# Mutating a helical minibinder against ribonuclease P protein

A phenylalanine stands out from a helix of the target, the ribonuclease P protein component from Marinifilaceae. Beside it lie the hydrophobic side chains of a sheet, bordered by lysines and arginines. The starting design, a 93-residue minibinder, lays its second helix across this surface. Every structure and effect on binding described here comes from computation, and none from experiment.

Target sequence: MTRKTRFTFEKAERLTHKILIGKLFSEGNGFTCYPFRVVWKAADLHSDYPAQVAITVSKRNFKHAVKRNLLKRRIREIYRLNKHKLYEELEKKEVQIAFMLVYLPKKIMETKDMEEQLKKALQRIPREYEKHSKPTETGSSVHHDSAD

Starting binder sequence: SSLEELLEELKGELKEAIEAYLKIKEEANEDEIEKVLDAFSDVIAVMNDMAIAEGREEARKNGEDLEELDKNPEGYFNSPEESYHDILEEALQ

The predicted pose of the binder on its target:
């Protein structure tokens, strides 16, 4: 399968499917890569894209919608420009991932620092998948729901 | 404690939000998606506050440099070992 590199953020790349979001909440795995909490789940996205992402900012931490929307826009921009290595890794593994990015700080972090950390978080997702699934090349684990 | 009481309240709101979200018969619109994601992120925000408070208290007892640790909150965020699905299961009971 061949995909041209694109710097867009299309609807098919957004996590919006209710069943997938429900599974993410009930069966998702999490890790922290400050300033982000990442919650992820391997799932069939029924999409040509290997990942779907939802970005959220706590109303508890940011009472004004203007600030929350500013943060979401900045994080989407960073993701849009940096997702391609994640996509390549997921395509190599022949896996699709639904995930959520939760912004943890109570202050607006500098965009450069957010970008550095988001890149690290995105690189970590394929490694976390390998840790939580059976290795296809070694067959070390057979007791994992994602194998169905 | 007030953070524990707030967490229980927000977990209840998350449960209601998830139940309403799963009853949507068609594709959810952006407002419906945002509502459930907001409920989830607020639970995570309070859990993060509780983890930081616990880690900061342990650091204080151990004589660690809190000003330096506050510059690198990554150390506080490695504390919670609980899976998010356990939280949702409790909320959905």
């Amino acid at each position: 399968m061949t995909r041209k590199t694109r710097f867009t953020f299309e609807k098919a790349e957004r996590l919006t499917h209710k069943i997938l979001i429900g599974k993410l909440f009930s069966e998702g795995n999490g890790f922290t890569c400050y300033p982000f909490r990442v919650v992820w789940k391997a799932a069939d996205l029924h999409s040509d894209y290997p990942a779907q992402v939802a970005i959220t900012v706590s109303k508890r931490n940011f009472k004004h919608a203007v600030k929350r929307n500013l943060l979401k826009r900045r994080i989407r921009e960073i993701y849009r420009l940096n997702k391609h290595k994640l996509y390549e890794e997921l395509e190599k593994k022949e896996v699709q991932i639904a995930f959520m990015l939760v912004y943890l700080p109570k202050k607006i972090m500098e965009t450069k620092d957010m970008e550095e950390q988001l890149k690290k978080a995105l690189q970590r997702i394929p490694r976390e998948y390998e840790k939580h699934s059976k290795p296809t090349e070694t067959g070390s684990s057979v007791h994992h729901d994602s194998a169905d | 404690s007030s953070l524990e009481e707030l967490l229980e309240e927000l977990k209840g709101e998350l449960k209601e939000a998830i139940e309403a979200y799963l009853k949507i018969k068609e594709e959810a619109n952006e407002d419906e998606i945002e509502k459930v994601l907001d409920a989830f992120s607020d639970v995570i925000a309070v859990m993060n506050d509780m983890a930081i408070a616990e880690g900061r208290e342990e650091a204080r007892k151990n004589g660690e440099d809190l000003e330096e640790l506050d510059k690198n909150p990554e150390g506080y965020f490695n504390s919670p070992e609980e899976s998010y699905h356990d939280i949702l299961e409790e909320a959905l009971q």

Each trial mutates the running best, initially the starting design, and is compared with it. Mutated positions always belong to the binder.

## Trial 1: L to Q at position 37, Y to F at position 84

The variant comes out behind in the prediction. In helix 2, L37 rests against target F25, A54 and M100, whereas Q37 reaches only T56. In helix 4, Y84 lies on target G30, R37 and V39, and F84 retains just R37. A polar amide plausibly suits the hydrophobic patch poorly, though either mutation could be responsible. Neither is kept.

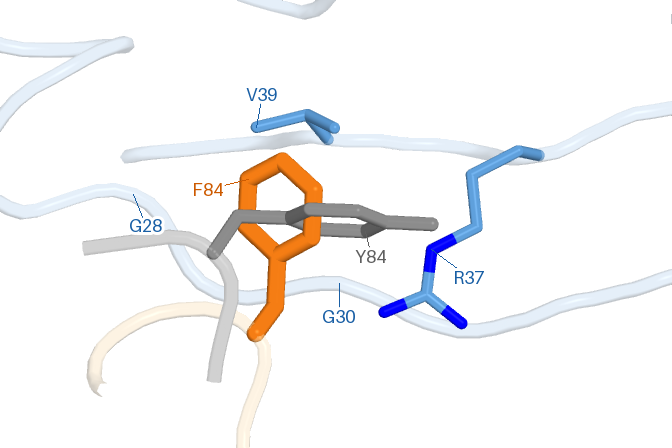
Y to F at position 84 near target G28, G30, R37 and V39, with the old side chain gray, the new one orange and target residues blue. Dashes in these pictures mark polar contacts in a single prediction; the discussion ignores those that don't recur across predictions.

## Trial 2: E to H at position 57, Y to F at position 84

This pair outperforms the starting design in silico by a wide margin and becomes the running best. Position 57, in helix 2, makes no lasting target contact as either residue. The pose shifts, and F84 now packs against target F25 and V39, with its backbone hydrogen-bonded to that of G28.

In helix 1, binder E13 replaces L6 against target R60 and forms a salt bridge with it, while binder Y21 moves from target K18 and I21 to F25. The new seating may explain the gain, but neither mutation can be credited alone.

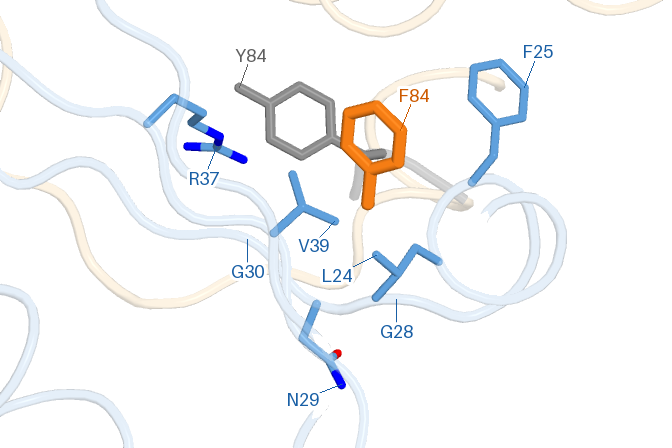
Y to F at position 84, with target residues including F25, G28, R37 and V39.

## Trial 3: I to L at position 33, E to R at position 81

The ranking hardly moves, and the running best stays. In helix 2, L33 keeps the isoleucine's contacts with target T16 and K18 and adds H17 and I21. In helix 4, E81 touches target N29 and F31 and hydrogen-bonds to W40 and H132, but sits near the like-charged E128. R81 has no stable contact. Gains and losses may cancel, or these contacts may matter little.

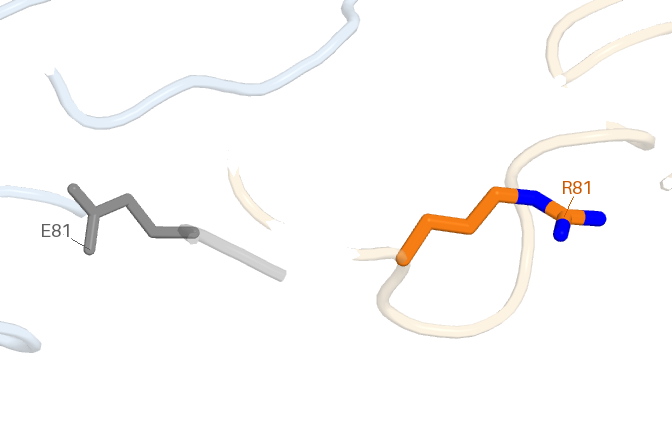
E to R at position 81, with the old binder overlaid on the new pose and no target residue near enough to draw.

## Trial 4: E to N at position 13, D to L at position 38

The variant ranks far lower and is discarded. Binder E13 forms a salt bridge with target R60, and D38, in helix 2, forms one with K59. The mutant cannot be placed reliably, so its contacts are unknown. Removing both negative charges from this basic loop is a likely cause.

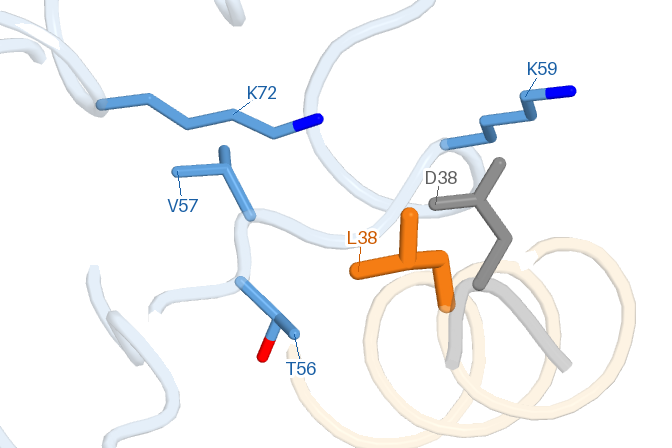
D to L at position 38, with the variant overlaid on the earlier pose near target T56, V57, K59 and K72.

## Trial 5: E to D at position 34, D to N at position 38

Predicted binding is essentially unchanged, and the pair is not kept. In helix 2, the shorter D34 loses the glutamate's salt bridge to target K72. N38 gives up the salt bridge to target K59 but stays against it and hydrogen-bonds to its backbone. A neutral polar group therefore seems adequate at position 38.

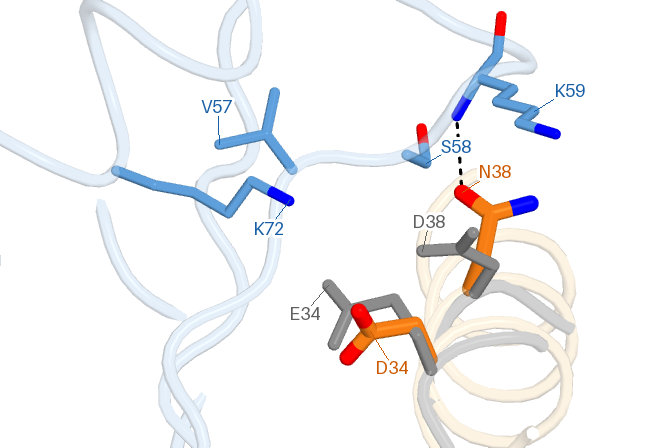
D to N at position 38 and E to D at position 34, with target V57, S58, K59 and K72.

## Trial 6: Y to F at position 21, E to S at position 81

This variant ties with the running best, which stays. Binder F21 leans on target F25 as the tyrosine does, suggesting that the ring supplies the contact. The short S81 loses the glutamate's packing and hydrogen bonds, along with its proximity to target E128. Elsewhere, binder F40 gains contact with target V39.

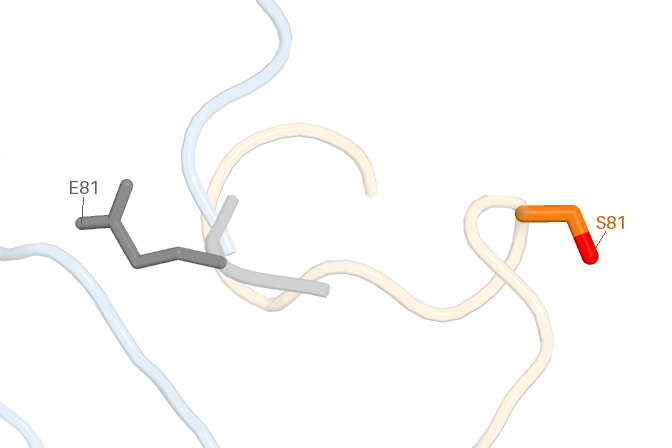
E to S at position 81, with the old binder overlaid on the new pose and no target residue within drawing range.

## Trial 7: L to Y at position 10, S to F at position 41

The pair badly underperforms in silico and is dropped. Position 10, in helix 1, only grazes target R60 as either residue. In helix 2, S41 sits against target S58, and F41 extends to T56 and V102 as well. Meanwhile, binder E13 stops packing against target R60, and binder D38 and D42 lose contacts with K59. The bulky ring may wedge the helix away from the basic loop, although its effect is not isolated.

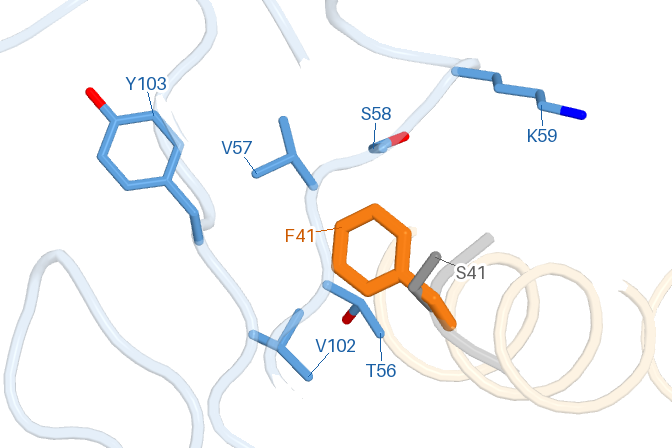
S to F at position 41, with target residues including T56, S58, K59 and V102.

## Trial 8: V to F at position 43, N to V at position 48

These helix 2 mutations are predicted to make binding much weaker, and neither is kept. V43 touches target F25, a contact the larger F43 fails to hold. V48 stays on target L104, like the asparagine. The pose shifts, breaking the salt bridge from binder E13 to target R60 and moving binder Y21 off target F25, back to K18 and I21. The ring may not fit at position 43, but the valine at 48 could also contribute.

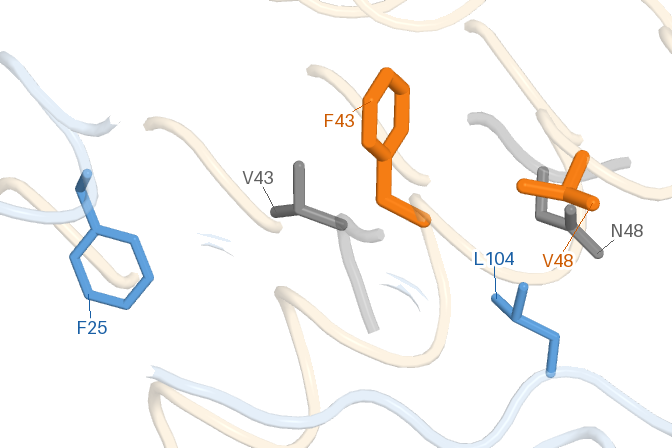
N to V at position 48 and V to F at position 43, with target F25 and L104.

## Trial 9: E to Q at position 81, F to Y at position 84

The score shows no real difference, so the running best stands. Q81 trades the glutamate's contacts for a light brush with target G30 and R124. Y84 hydrogen-bonds to the backbone of target F25, replacing the phenylalanine's contacts with F25, V39 and G28. Either ring appears workable, which cautions against crediting the gain in trial 2 to F84 alone.

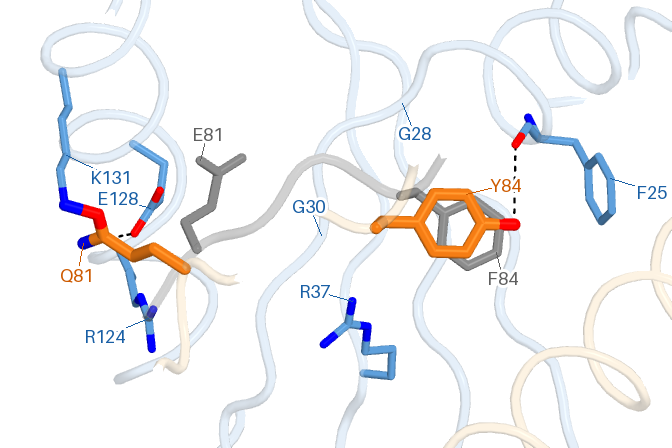
E to Q at position 81 and F to Y at position 84, with target residues including F25, G30, R37 and R124.

## Trial 10: E to Y at position 30, D to L at position 42

The variant is far inferior by the score and is set aside. In the binder loop, E30 has no persistent contact and Y30 only skims target R14. In helix 2, D42 hydrogen-bonds to the backbone of target K59 and R60. L42 touches both but cannot accept hydrogen bonds through its side chain, the likelier source of the loss. Binder E13 also stops packing against R60.

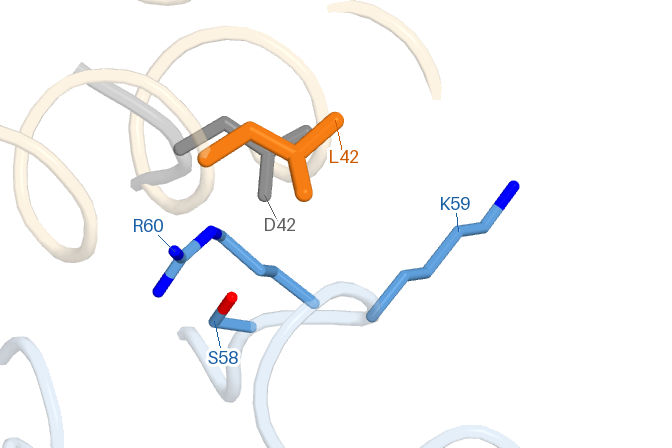
D to L at position 42, facing target S58, K59 and R60.

## Trial 11: E to D at position 34, A to G at position 45

The prediction comes out about level, and the pair is not adopted. D34 again lacks the salt bridge to target K72, which looks dispensable. In helix 2, A45 packs against target R60, while G45 hydrogen-bonds to it through the backbone. Binder D42 gains a hydrogen bond to target S58, perhaps offsetting packing lost by binder E13 and S41.

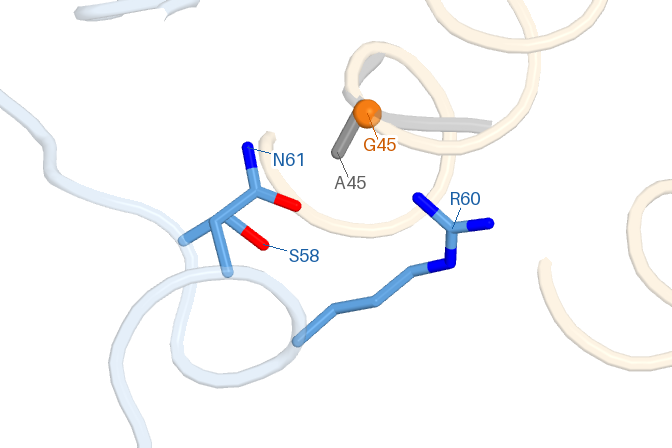
A to G at position 45, beside target S58, R60 and N61.

## Trial 12: F to K at position 77, E to D at position 82

These helix 4 mutations leave the ranking much as it is and are not retained. F77 rests on target T32, while K77 only brushes T32 and Y34. D82 loses the backbone hydrogen bond between E82 and target G30. This edge of the interface seems to contribute little.

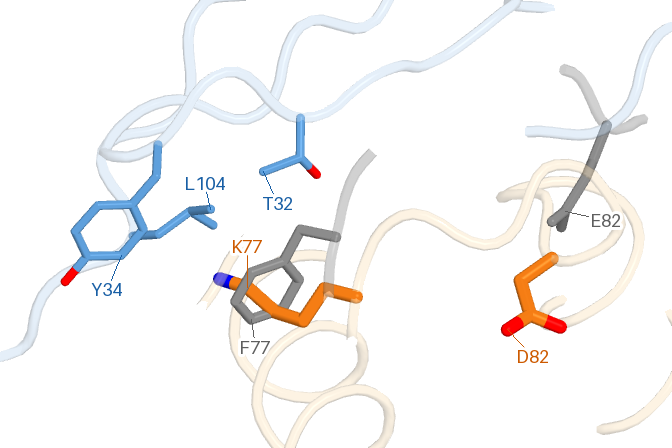
E to D at position 82 and F to K at position 77, with the old binder overlaid on the new pose near target T32, Y34 and L104.

## Trial 13: E to A at position 30, S to V at position 79

No clear change emerges in silico, so the running best remains. Neither residue at position 30 holds a target contact. In helix 4, S79 hydrogen-bonds to the backbone of target T32 and, through its own backbone, to R124. V79 does neither, suggesting that these bonds are expendable.

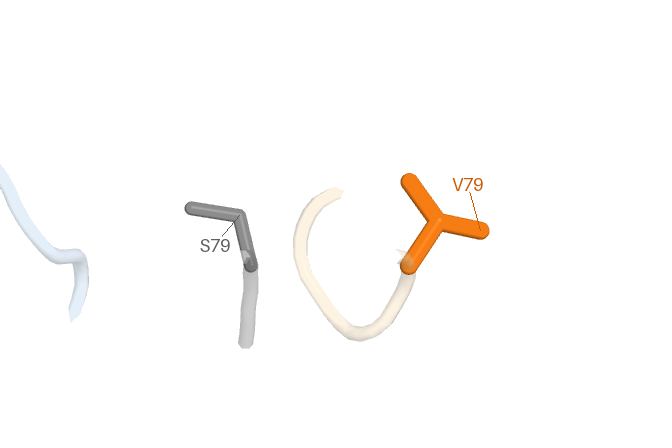
S to V at position 79, with the old binder overlaid on the new pose and no target residue close enough to show.

## Trial 14: Y to F at position 21, I to K at position 52

The variant is predicted to bind more tightly and becomes the running best. Binder F21 keeps the contact with target F25 and adds I21, a nonpolar neighbor suited to a ring without a hydroxyl. Position 52, in helix 2, has no steady contact before or after.

Binder F77 moves from target T32 to R37, and binder E81 leaves the vicinity of target E128 and forms a salt bridge with R37. F21 brings no gain in trial 6, where S81 cannot make that bridge, so the benefit may depend on E81, K52 or both.

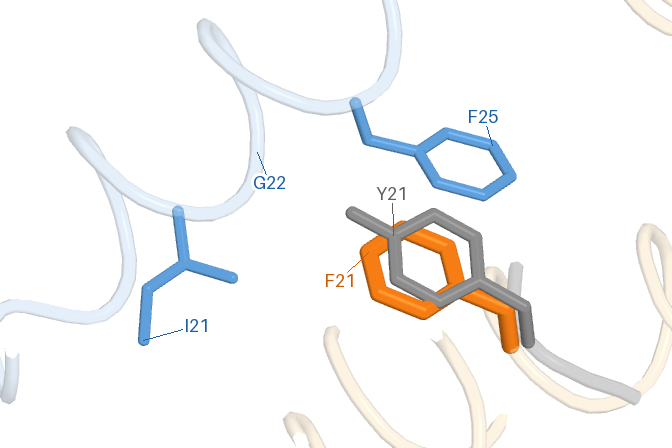
Y to F at position 21, beside target I21, G22 and F25.

## Trial 15: S to G at position 41, N to Q at position 48

This pair ranks lower and is not carried forward. G41 loses the serine's packing against target S58 and only grazes T56, S58 and V102. Q48 keeps the contact with target L104. Binder D38 stops packing against target K59 but gains a salt bridge to K72. Glycine can destabilize a helix, though the contacts do not clearly explain the drop.

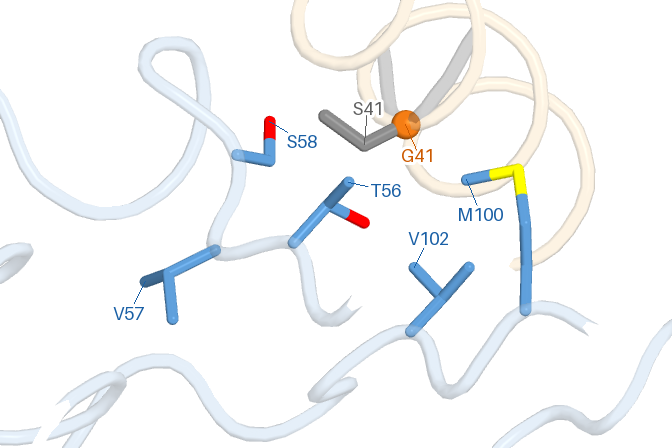
S to G at position 41, with target T56, V57, S58, M100 and V102.

## Trial 16: L to A at position 37, S to G at position 41

The variant matches the running best in the prediction and does not replace it. Binder L37 packs against target I21 and A54, whereas A37 makes only faint contact with A54, T56 and M100. G41 again sits loosely. Binder V36 picks up target I21, possibly compensating, and binder D38 switches its salt bridge from target K59 to K72. Since glycine is tolerated here, the loss in trial 15 may involve Q48 or that particular combination.

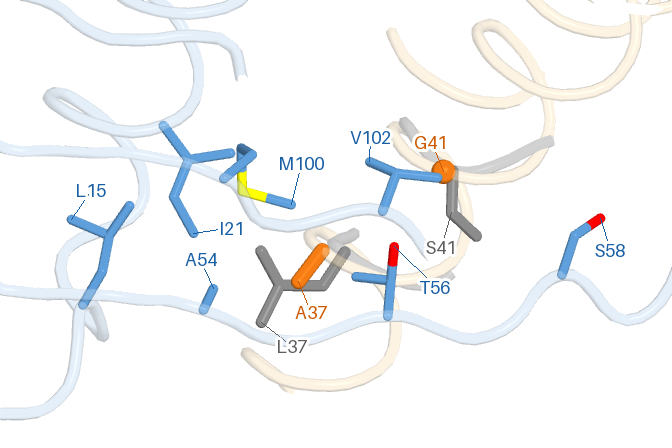
L to A at position 37 and S to G at position 41, with target residues including I21, A54, T56, S58 and M100.

## The final design

The overall best comes from trial 14. It carries Y to F at position 21, I to K at position 52, E to H at position 57 and Y to F at position 84. It ranks far higher than the start, and its interface is predicted with confidence.

Final binder sequence: SSLEELLEELKGELKEAIEAFLKIKEEANEDEIEKVLDAFSDVIAVMNDMAKAEGRHEARKNGEDLEELDKNPEGYFNSPEESFHDILEEALQ

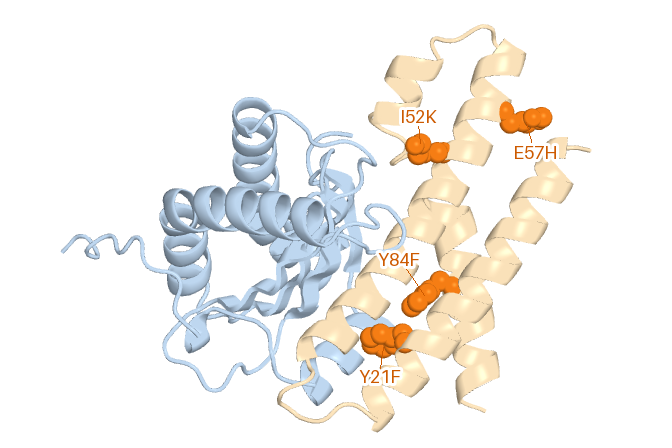
The whole final complex, with the target pale blue, the binder pale orange and side chains that differ from the start as orange spheres.

## What this target wants from a binder

The predictions favor a nonpolar cluster around target F25, supplied by binder I18, F21, F40, V43 and F84. Binder F40 also reaches target I21, L24, V39 and M100, and binder I44 covers R37 and V102, though neither position is mutated in these trials. Position 37 accommodates leucine or alanine, while the glutamine variant falls behind.

At the target's K59 and R60, the predictions favor acidic or polar partners: binder E13 for a salt bridge, D42 for hydrogen bonds to the target backbone, and aspartate or asparagine at 38. Binder D49 adds salt bridges to target R60 and K106. Positions 34, 77, 79, 81 and 82 appear more forgiving.

Because the mutations come in pairs, the warnings are inferences. The predictions argue against bulky rings at binder positions 41 and 43, against leucine in place of aspartate at 38 or 42, and for keeping asparagine at 48.